The target is C-type lectin 37Db from Drosophila melanogaster. Its site is a patch of strand residues, including a tryptophan and a neighboring leucine, bordered by loops that carry many polar and charged side chains.

Target sequence: SPLGNRYNLEIGEKQYYISLAKTNWFEASNHCRQNGGFLLNLESREELELLSPHLHPAYSYWLSINDLGERGVYVSEATGLEAPFLNWSAGEPDNSSGYDRCVELWLSTTSFQMNDLPCYSSVAFICQLN

The binder is a 94-residue minibinder that meets this site with its first two helices.

Starting sequence: NFIEAYKKKSYKVLEKKFKVFAKVLEKLIKEKAEDETIEAAIEQLIKIAIKMIGLNAKKAKKYYDQIKEVSKPYPALEEAIKNLEINYDYHKAQ

Backbone model:
Amino acid sequence: SPLGNRYNLEIGEKQYYISLAKTNWFEASNHCRQNGGFLLNLESREELELLSPHLHPAYSYWLSINDLGERGVYVSEATGLEAPFLNWSAGEPDNSSGYDRCVELWLSTTSFQMNDLPCYSSVAFICQLN
Amino acid sequence: NFIEAYKKKSYKVLEKKFKVFAKVLEKLIKEKAEDETIEAAIEQLIKIAIKMIGLNAKKAKKYYDQIKEVSKPYPALEEAIKNLEINYDYHKAQ
């Protein structure tokens, strides 16, 4: 982004804050809440398609999605409800490390898609602002 | 058999992803991007390679070797590289 490593977007009536600073999932969640929002609760393919051109392709981004409460049941930490939209990369979720309980958005061939990853990993993040 | 065909198809998808990110990395290095950005791209390659190693460690060896070489100038990646090495050694032994 020409605004540097941290920037805001508005798409429709939803506002986003993108940070290229890398943190673990818990730190990212806390950061979003401290700024009056929460980690992005991605709701549809349309939202993803509108958001994607604004994301730097070298980075991946934490989302609200996790299965920390029950393995294999993906919820949004923002709502406590099952994630309204899942868009897994081919072969995901695969729990490749054995501890992949959090979800990132990463560039998969031609589009951003979802990948499970250890929550302690250092990854950029997207907040949804209120 | 059906399981082997699935693994082969999954590996080819990941190999294509690896090549996409490798081009992103090449562009970033050519443009002299900041270390953090280059490190982010290498971390994506590491994540993809770990998945490829799990499917076929023998075929994944060349990508494993490429990552270790390209990561040498970036000491911040030391922990990520150790994780990659652990995964490779485990799956190679299987």

All structures and outcomes here are computed rather than measured, with each effect judged by comparing predicted interfaces. Every change is in the binder, and each mutant is built on and compared with the baseline, the best design up to that point.

The first mutant is K47A. On helix 2, K47 forms a salt bridge with target E104, hydrogen-bonds to target S60 and lies against target W106 and L117. The change is predicted to weaken binding greatly, and the starting design remains the baseline. The mutant cannot be placed reliably on the target. Alanine has neither lysine's charge nor its reach, so it probably gives up the polar and nonpolar contacts together.

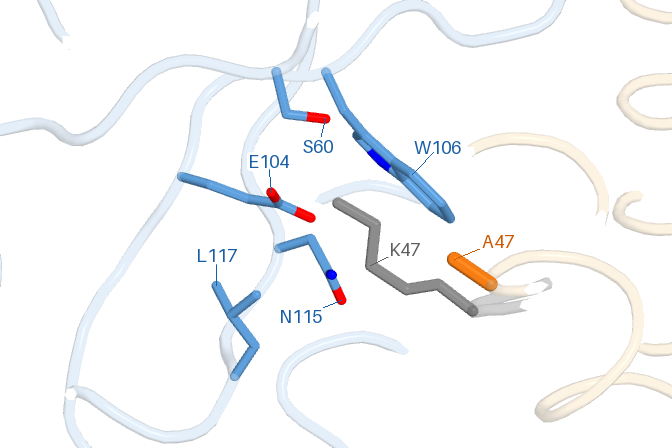
K47A beside target S60, E104, W106 and L117, with the old side chain in gray, the new one in orange and target residues in blue. Throughout, dashed lines are the polar contacts of just the one model drawn; a bond that most other predictions lack is treated as absent in the text.

F21L/I48V shrinks two hydrophobic side chains. F21 on helix 1 rests on target P57, A58 and L107, while I48 on helix 2 touches target W106. The result is a predicted gain, and both changes enter the baseline. L21 keeps only the L107 contact, V48 still meets W106, and binder V24 now reaches P57. Smaller side chains may let the helices settle differently against the site, though neither change can be credited alone.

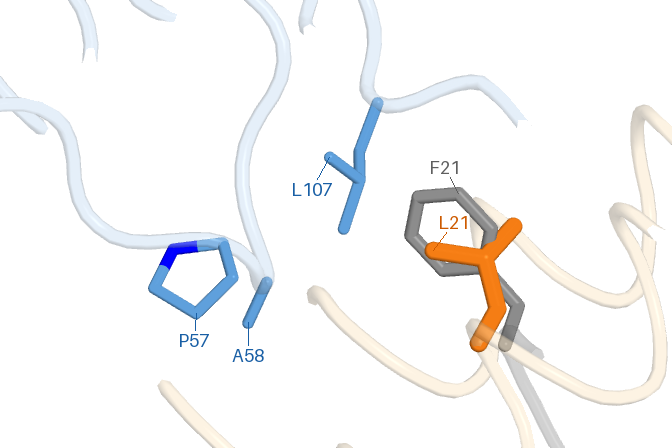
F21L with target P57, A58 and L107.

A40Y puts an aromatic ring on helix 2, where the alanine methyl group sits against target Y59. It is computed to be strongly unfavorable and is dropped. No dependable bound arrangement emerges. The likely cause is crowding, since a helix that lies close enough for alanine to touch the target leaves little room for tyrosine.

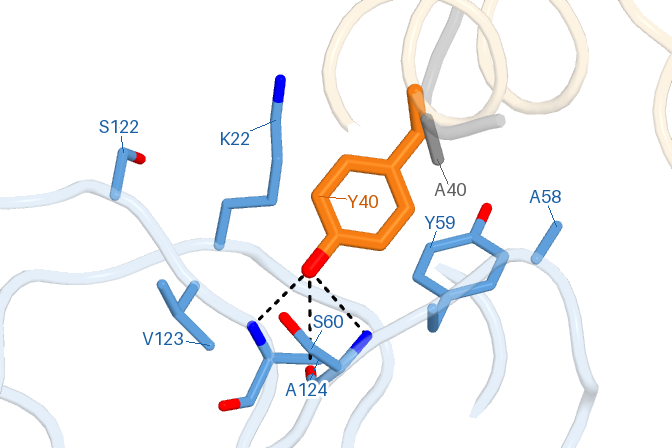
A40Y among target K22, A58, Y59, S60 and S122 to A124.

A40S adds a hydroxyl to that same alanine facing target Y59. The modelled interaction gets much stronger, and the baseline becomes F21L/A40S/I48V. S40 stays against Y59 and also hydrogen-bonds to target K22 and the backbone of target A58. Serine appears small enough to fit while engaging polar groups that a methyl cannot.

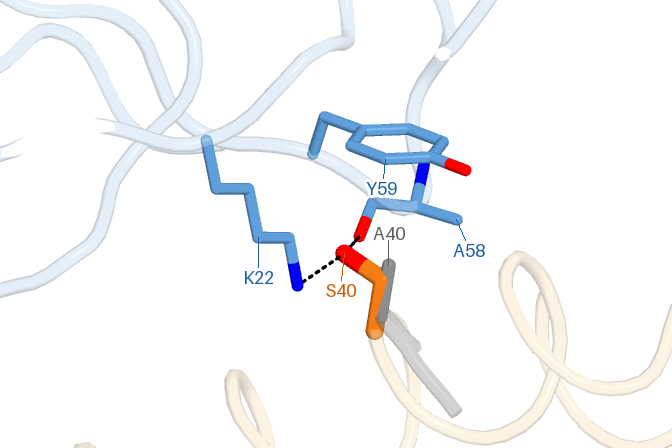
A40S with target K22, A58 and Y59.

V48D places a carboxylate on helix 2 where valine contacts target W106. A large predicted loss follows, so valine stays. D48 only grazes the tryptophan. Elsewhere, binder L21 leaves target L107, and binder K51 loses its packing against target E92 and its hydrogen bond to target N115. A charge that is costly to strip of water probably suits the indole ring poorly and unsettles the surrounding interface.

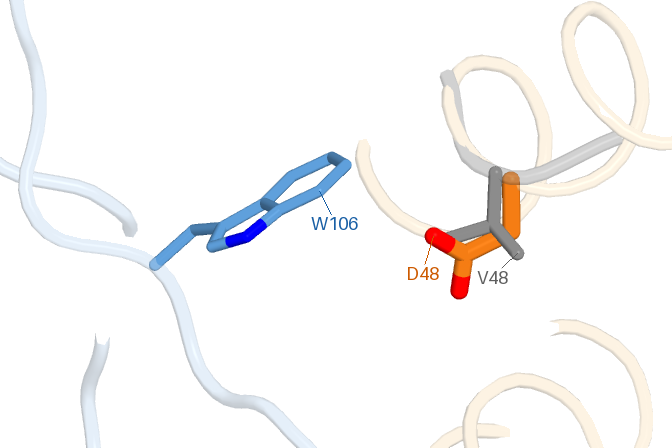
V48D next to target W106.

E43M/K51R alters two charged residues on helix 2. E43 forms a salt bridge with target K22. K51 pairs with the charges of target E92 and D94, lies along E92 and target W106, and hydrogen-bonds to target N115. The mutant is expected to reduce affinity sharply and is set aside. M43 finds no lasting partner, whereas R51 keeps lysine's contacts except the packing against E92. Losing the bridge to K22 is a plausible cause, but the bulkier arginine may share the cost.

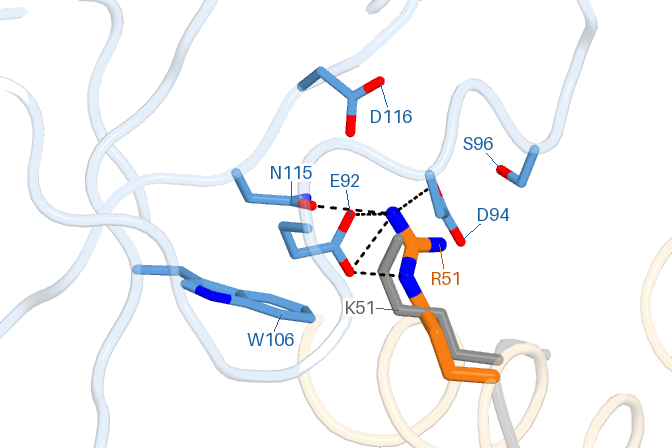
K51R with target E92, D94, W106 and N115.

T37V swaps a hydroxyl for a methyl on helix 2, where threonine hydrogen-bonds to target Y59. Predicted binding is essentially unchanged, and the baseline keeps T37. Valine loses the hydrogen bond and only brushes target H56, A58 and Y59. That bond seems to contribute little, perhaps because water can replace it.

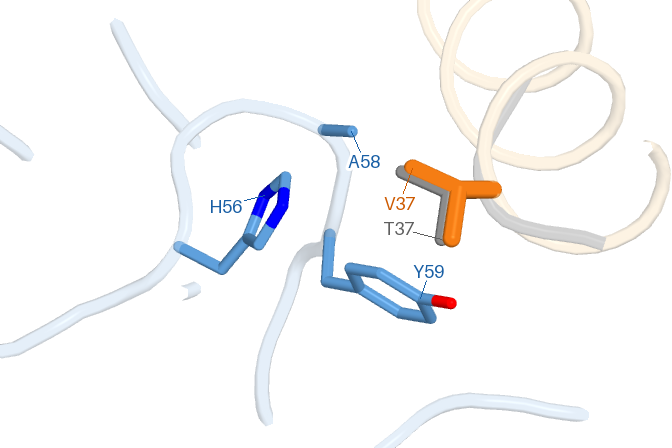
T37V near target H56, A58 and Y59.

L28P changes a helix 1 leucine that has only glancing contact with target H56 and A58. The modelled interaction becomes far weaker, and the change is not kept. P28 has no persistent contact with the target, and packing is lost between binder V24 and target P57 and between binder K51 and target E92. Proline lacks the backbone amide hydrogen that a helix relies on, so it probably distorts helix 1 and shifts other residues.

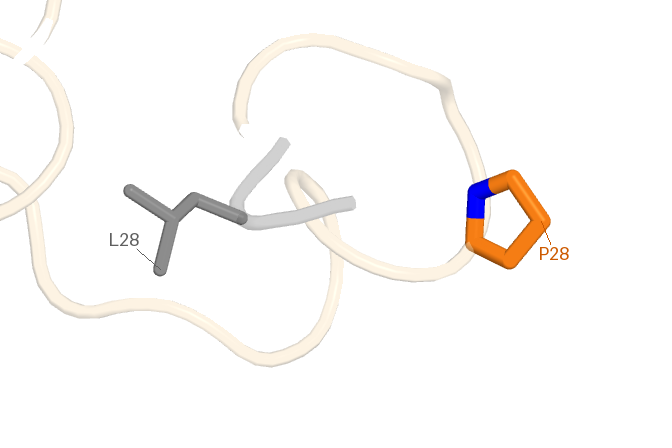
L28P, with the old binder laid onto the new pose and no target residue near enough to draw.

K17Q removes a charge from helix 1. In the baseline, K17 lies against target W106 and S108 and hydrogen-bonds to the backbone of target L107. This change is predicted to strengthen binding, making K17Q/F21L/A40S/I48V the baseline. Q17 retains those contacts and also packs against L107. Its neutral amide may fit more snugly, supplying the backbone hydrogen bond without the cost of partly burying a charge.

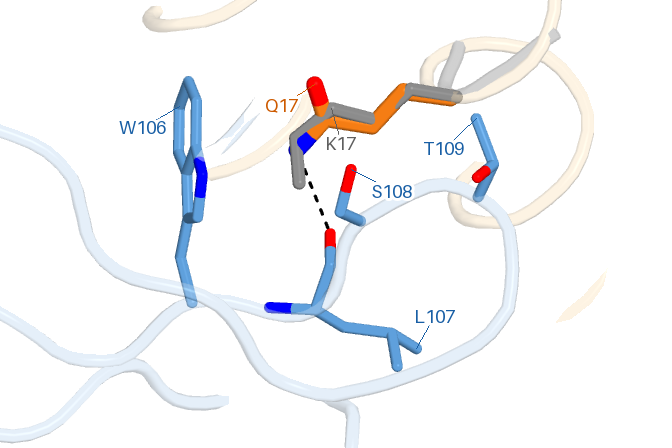
K17Q with target W106, L107, S108 and T109.

Q17L makes this position nonpolar, replacing the glutamine that touches target W106, L107 and S108 and bonds to the L107 backbone. It is computed to be highly unfavorable, so Q17 remains. Leucine still meets W106 and S108 but loses L107 altogether. Binder V20 also comes off L107, and binder V24 off target A58. The backbone hydrogen bond, available to both lysine and glutamine, may help hold helix 1 in place.

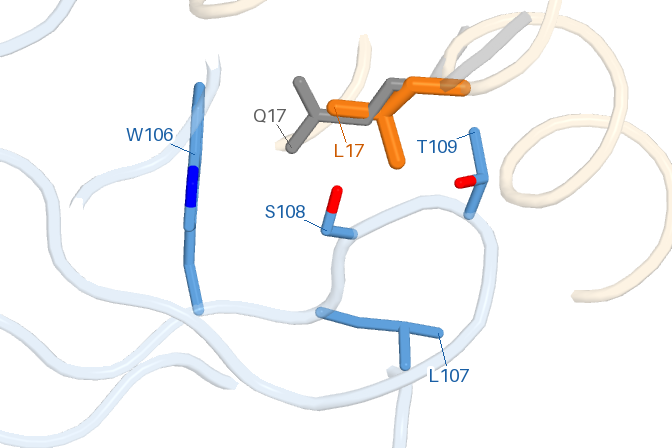
Q17L beside target W106, L107, S108 and T109.

Q17V puts a short, branched side chain in place of the same glutamine along target W106 to S108. The predicted loss is large, and the baseline stands. V17 touches only target S108 and T109, with no bond to the L107 backbone. Together with the leucine result, this suggests that the position needs both length and a hydrogen-bond donor.

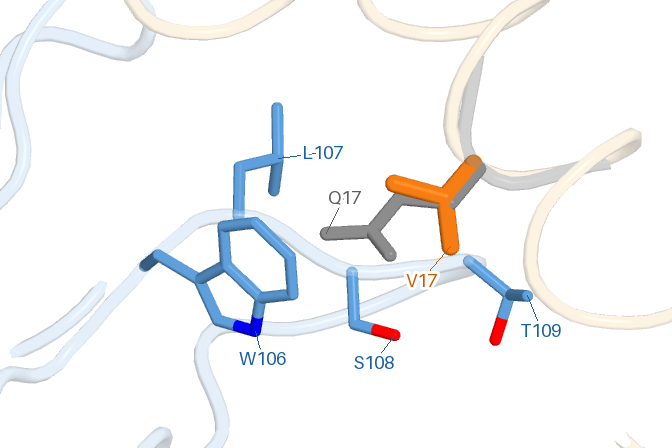
Q17V alongside target W106, L107, S108 and T109.

V13Q lengthens a helix 1 side chain that contacts target A90 and makes it polar. The computed effect is about neutral, and V13 is retained. Glutamine also rests on A90, and binder A41 picks up a contact with target A58. Position 13 seems tolerant, since two quite different side chains provide the same contact.

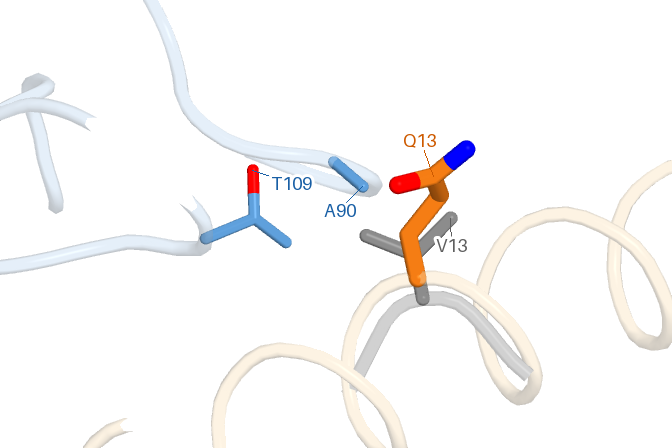
V13Q with target A90 and T109.

L21E/L28A replaces two helix 1 leucines. L21 sits against target L107, and L28 skims target H56 and A58. The pair is expected to reduce affinity greatly, and neither change is carried forward. The binder's placement is too uncertain for new contacts to be read. A carboxylate facing the nonpolar L107 is a reasonable suspect, although its effect cannot be separated from that of shortening L28.

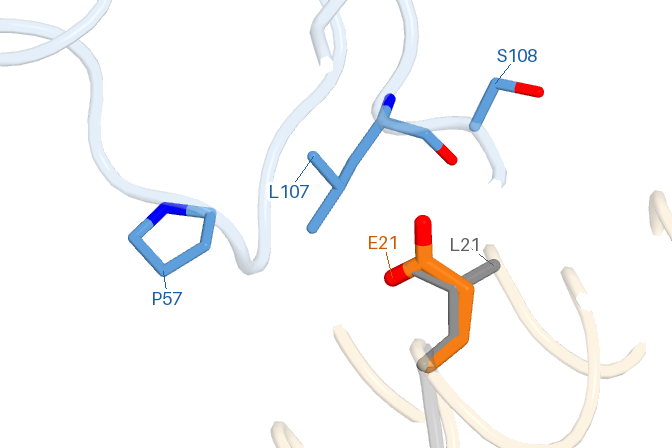
L21E near target P57, L107 and S108, with the mutant laid onto the earlier design's pose.

S40K/V48F enlarges two helix 2 residues. S40 touches target Y59 and hydrogen-bonds to target K22 and the target A58 backbone, while V48 meets target W106. Binding is predicted to weaken severely, leaving the baseline as it is. No trustworthy complex is obtained. Lysine could crowd the site and repel K22, and phenylalanine could be too large against W106. Either or both may be responsible.

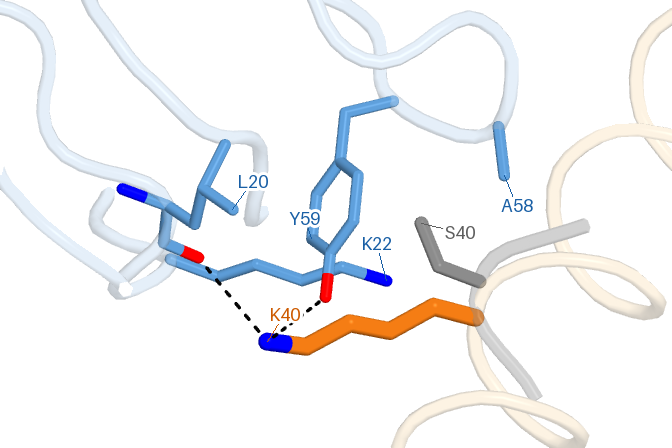
S40K among target L20, K22, A58 and Y59.

S40D/K51R changes the serine that engages target K22, A58 and Y59, along with the lysine that engages target E92, D94, W106 and N115. The modelled interaction gets much weaker, and the mutant is dropped. D40 forms a salt bridge with K22, hydrogen-bonds to Y59 and packs against both, but loses the A58 backbone bond. R51 keeps the salt bridges, the W106 contact and the N115 bond, and adds a hydrogen bond to the backbone of target D116, though it no longer packs against E92. These contacts do not explain so large a loss. Burying aspartate may be costly, and arginine is suspect because both mutants containing it fare badly, but neither change is tested alone.

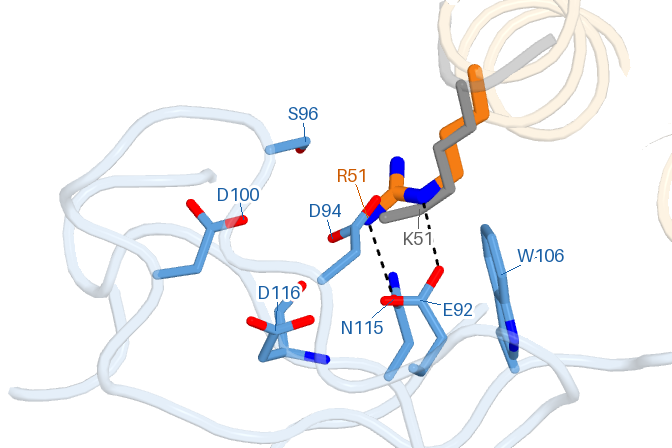
K51R with target E92, D94, W106, N115 and D116.

L28M puts a flexible side chain on helix 1 where leucine lightly touches target H56 and A58. Expected affinity stays about level, so L28 remains. Methionine packs against H56, and the backbone of binder A41 hydrogen-bonds to the backbone of A58, without evident benefit. This tolerance fits the idea that proline's effect here comes through the helix backbone.

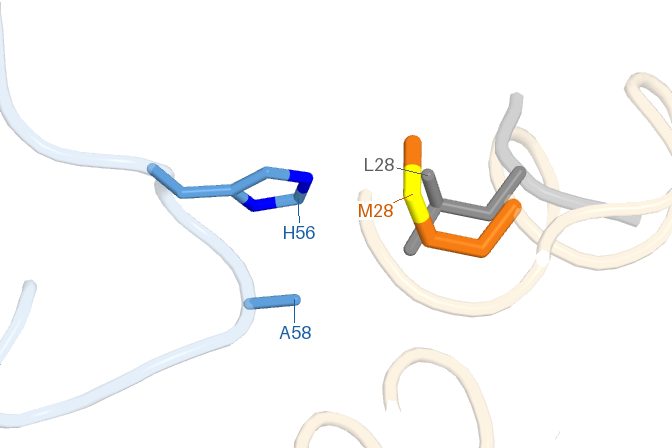
L28M next to target H56 and A58.

The best design overall is K17Q/F21L/A40S/I48V. Its interface is modelled with confidence, and it is predicted to bind much more strongly than the starting design.

Final sequence: NFIEAYKKKSYKVLEKQFKVLAKVLEKLIKEKAEDETIESAIEQLIKVAIKMIGLNAKKAKKYYDQIKEVSKPYPALEEAIKNLEINYDYHKAQ

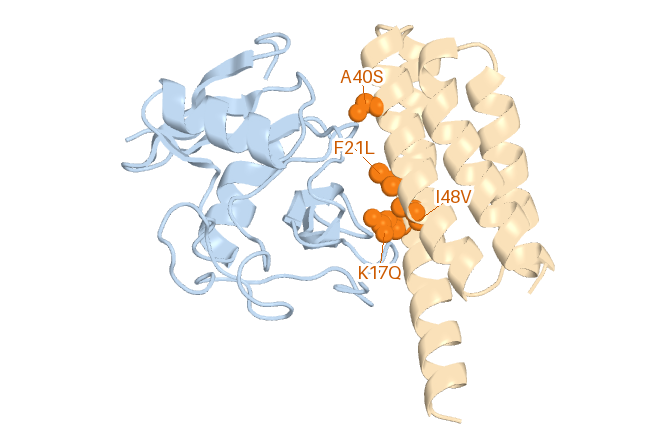
The whole final complex, with the target in pale blue, the binder in pale orange and the side chains that differ from the start as orange spheres.

The predictions favor a binder that covers target W106 and L107 with moderately sized nonpolar side chains. Binder V48 serves the tryptophan, V20 and L21 serve the leucine, and V24 extends the packing to target P57 and A58. Binder position 17 does best with a long hydrogen-bond donor that reaches the L107 backbone, with glutamine ahead of lysine. Binder position 40 favors serine, small enough to sit against target Y59 while bonding to target K22 and the A58 backbone.

Complementary charges surround this core. Binder K47 pairs with target E104 and has the most direct support. The pairings of binder K51 with target E92 and D94, and of binder E43 with target K22, also look worth keeping, though that evidence comes only from double changes. Binder positions 13, 28 and 37 have some freedom, accepting glutamine, methionine and valine respectively.

In the binder, the predictions argue against trimming K47 to alanine and against tyrosine at 40, aspartate at 48, leucine or valine at 17, and proline at 28. With less certainty, they also disfavor glutamate at 21, a charge at 40, phenylalanine at 48 and arginine at 51.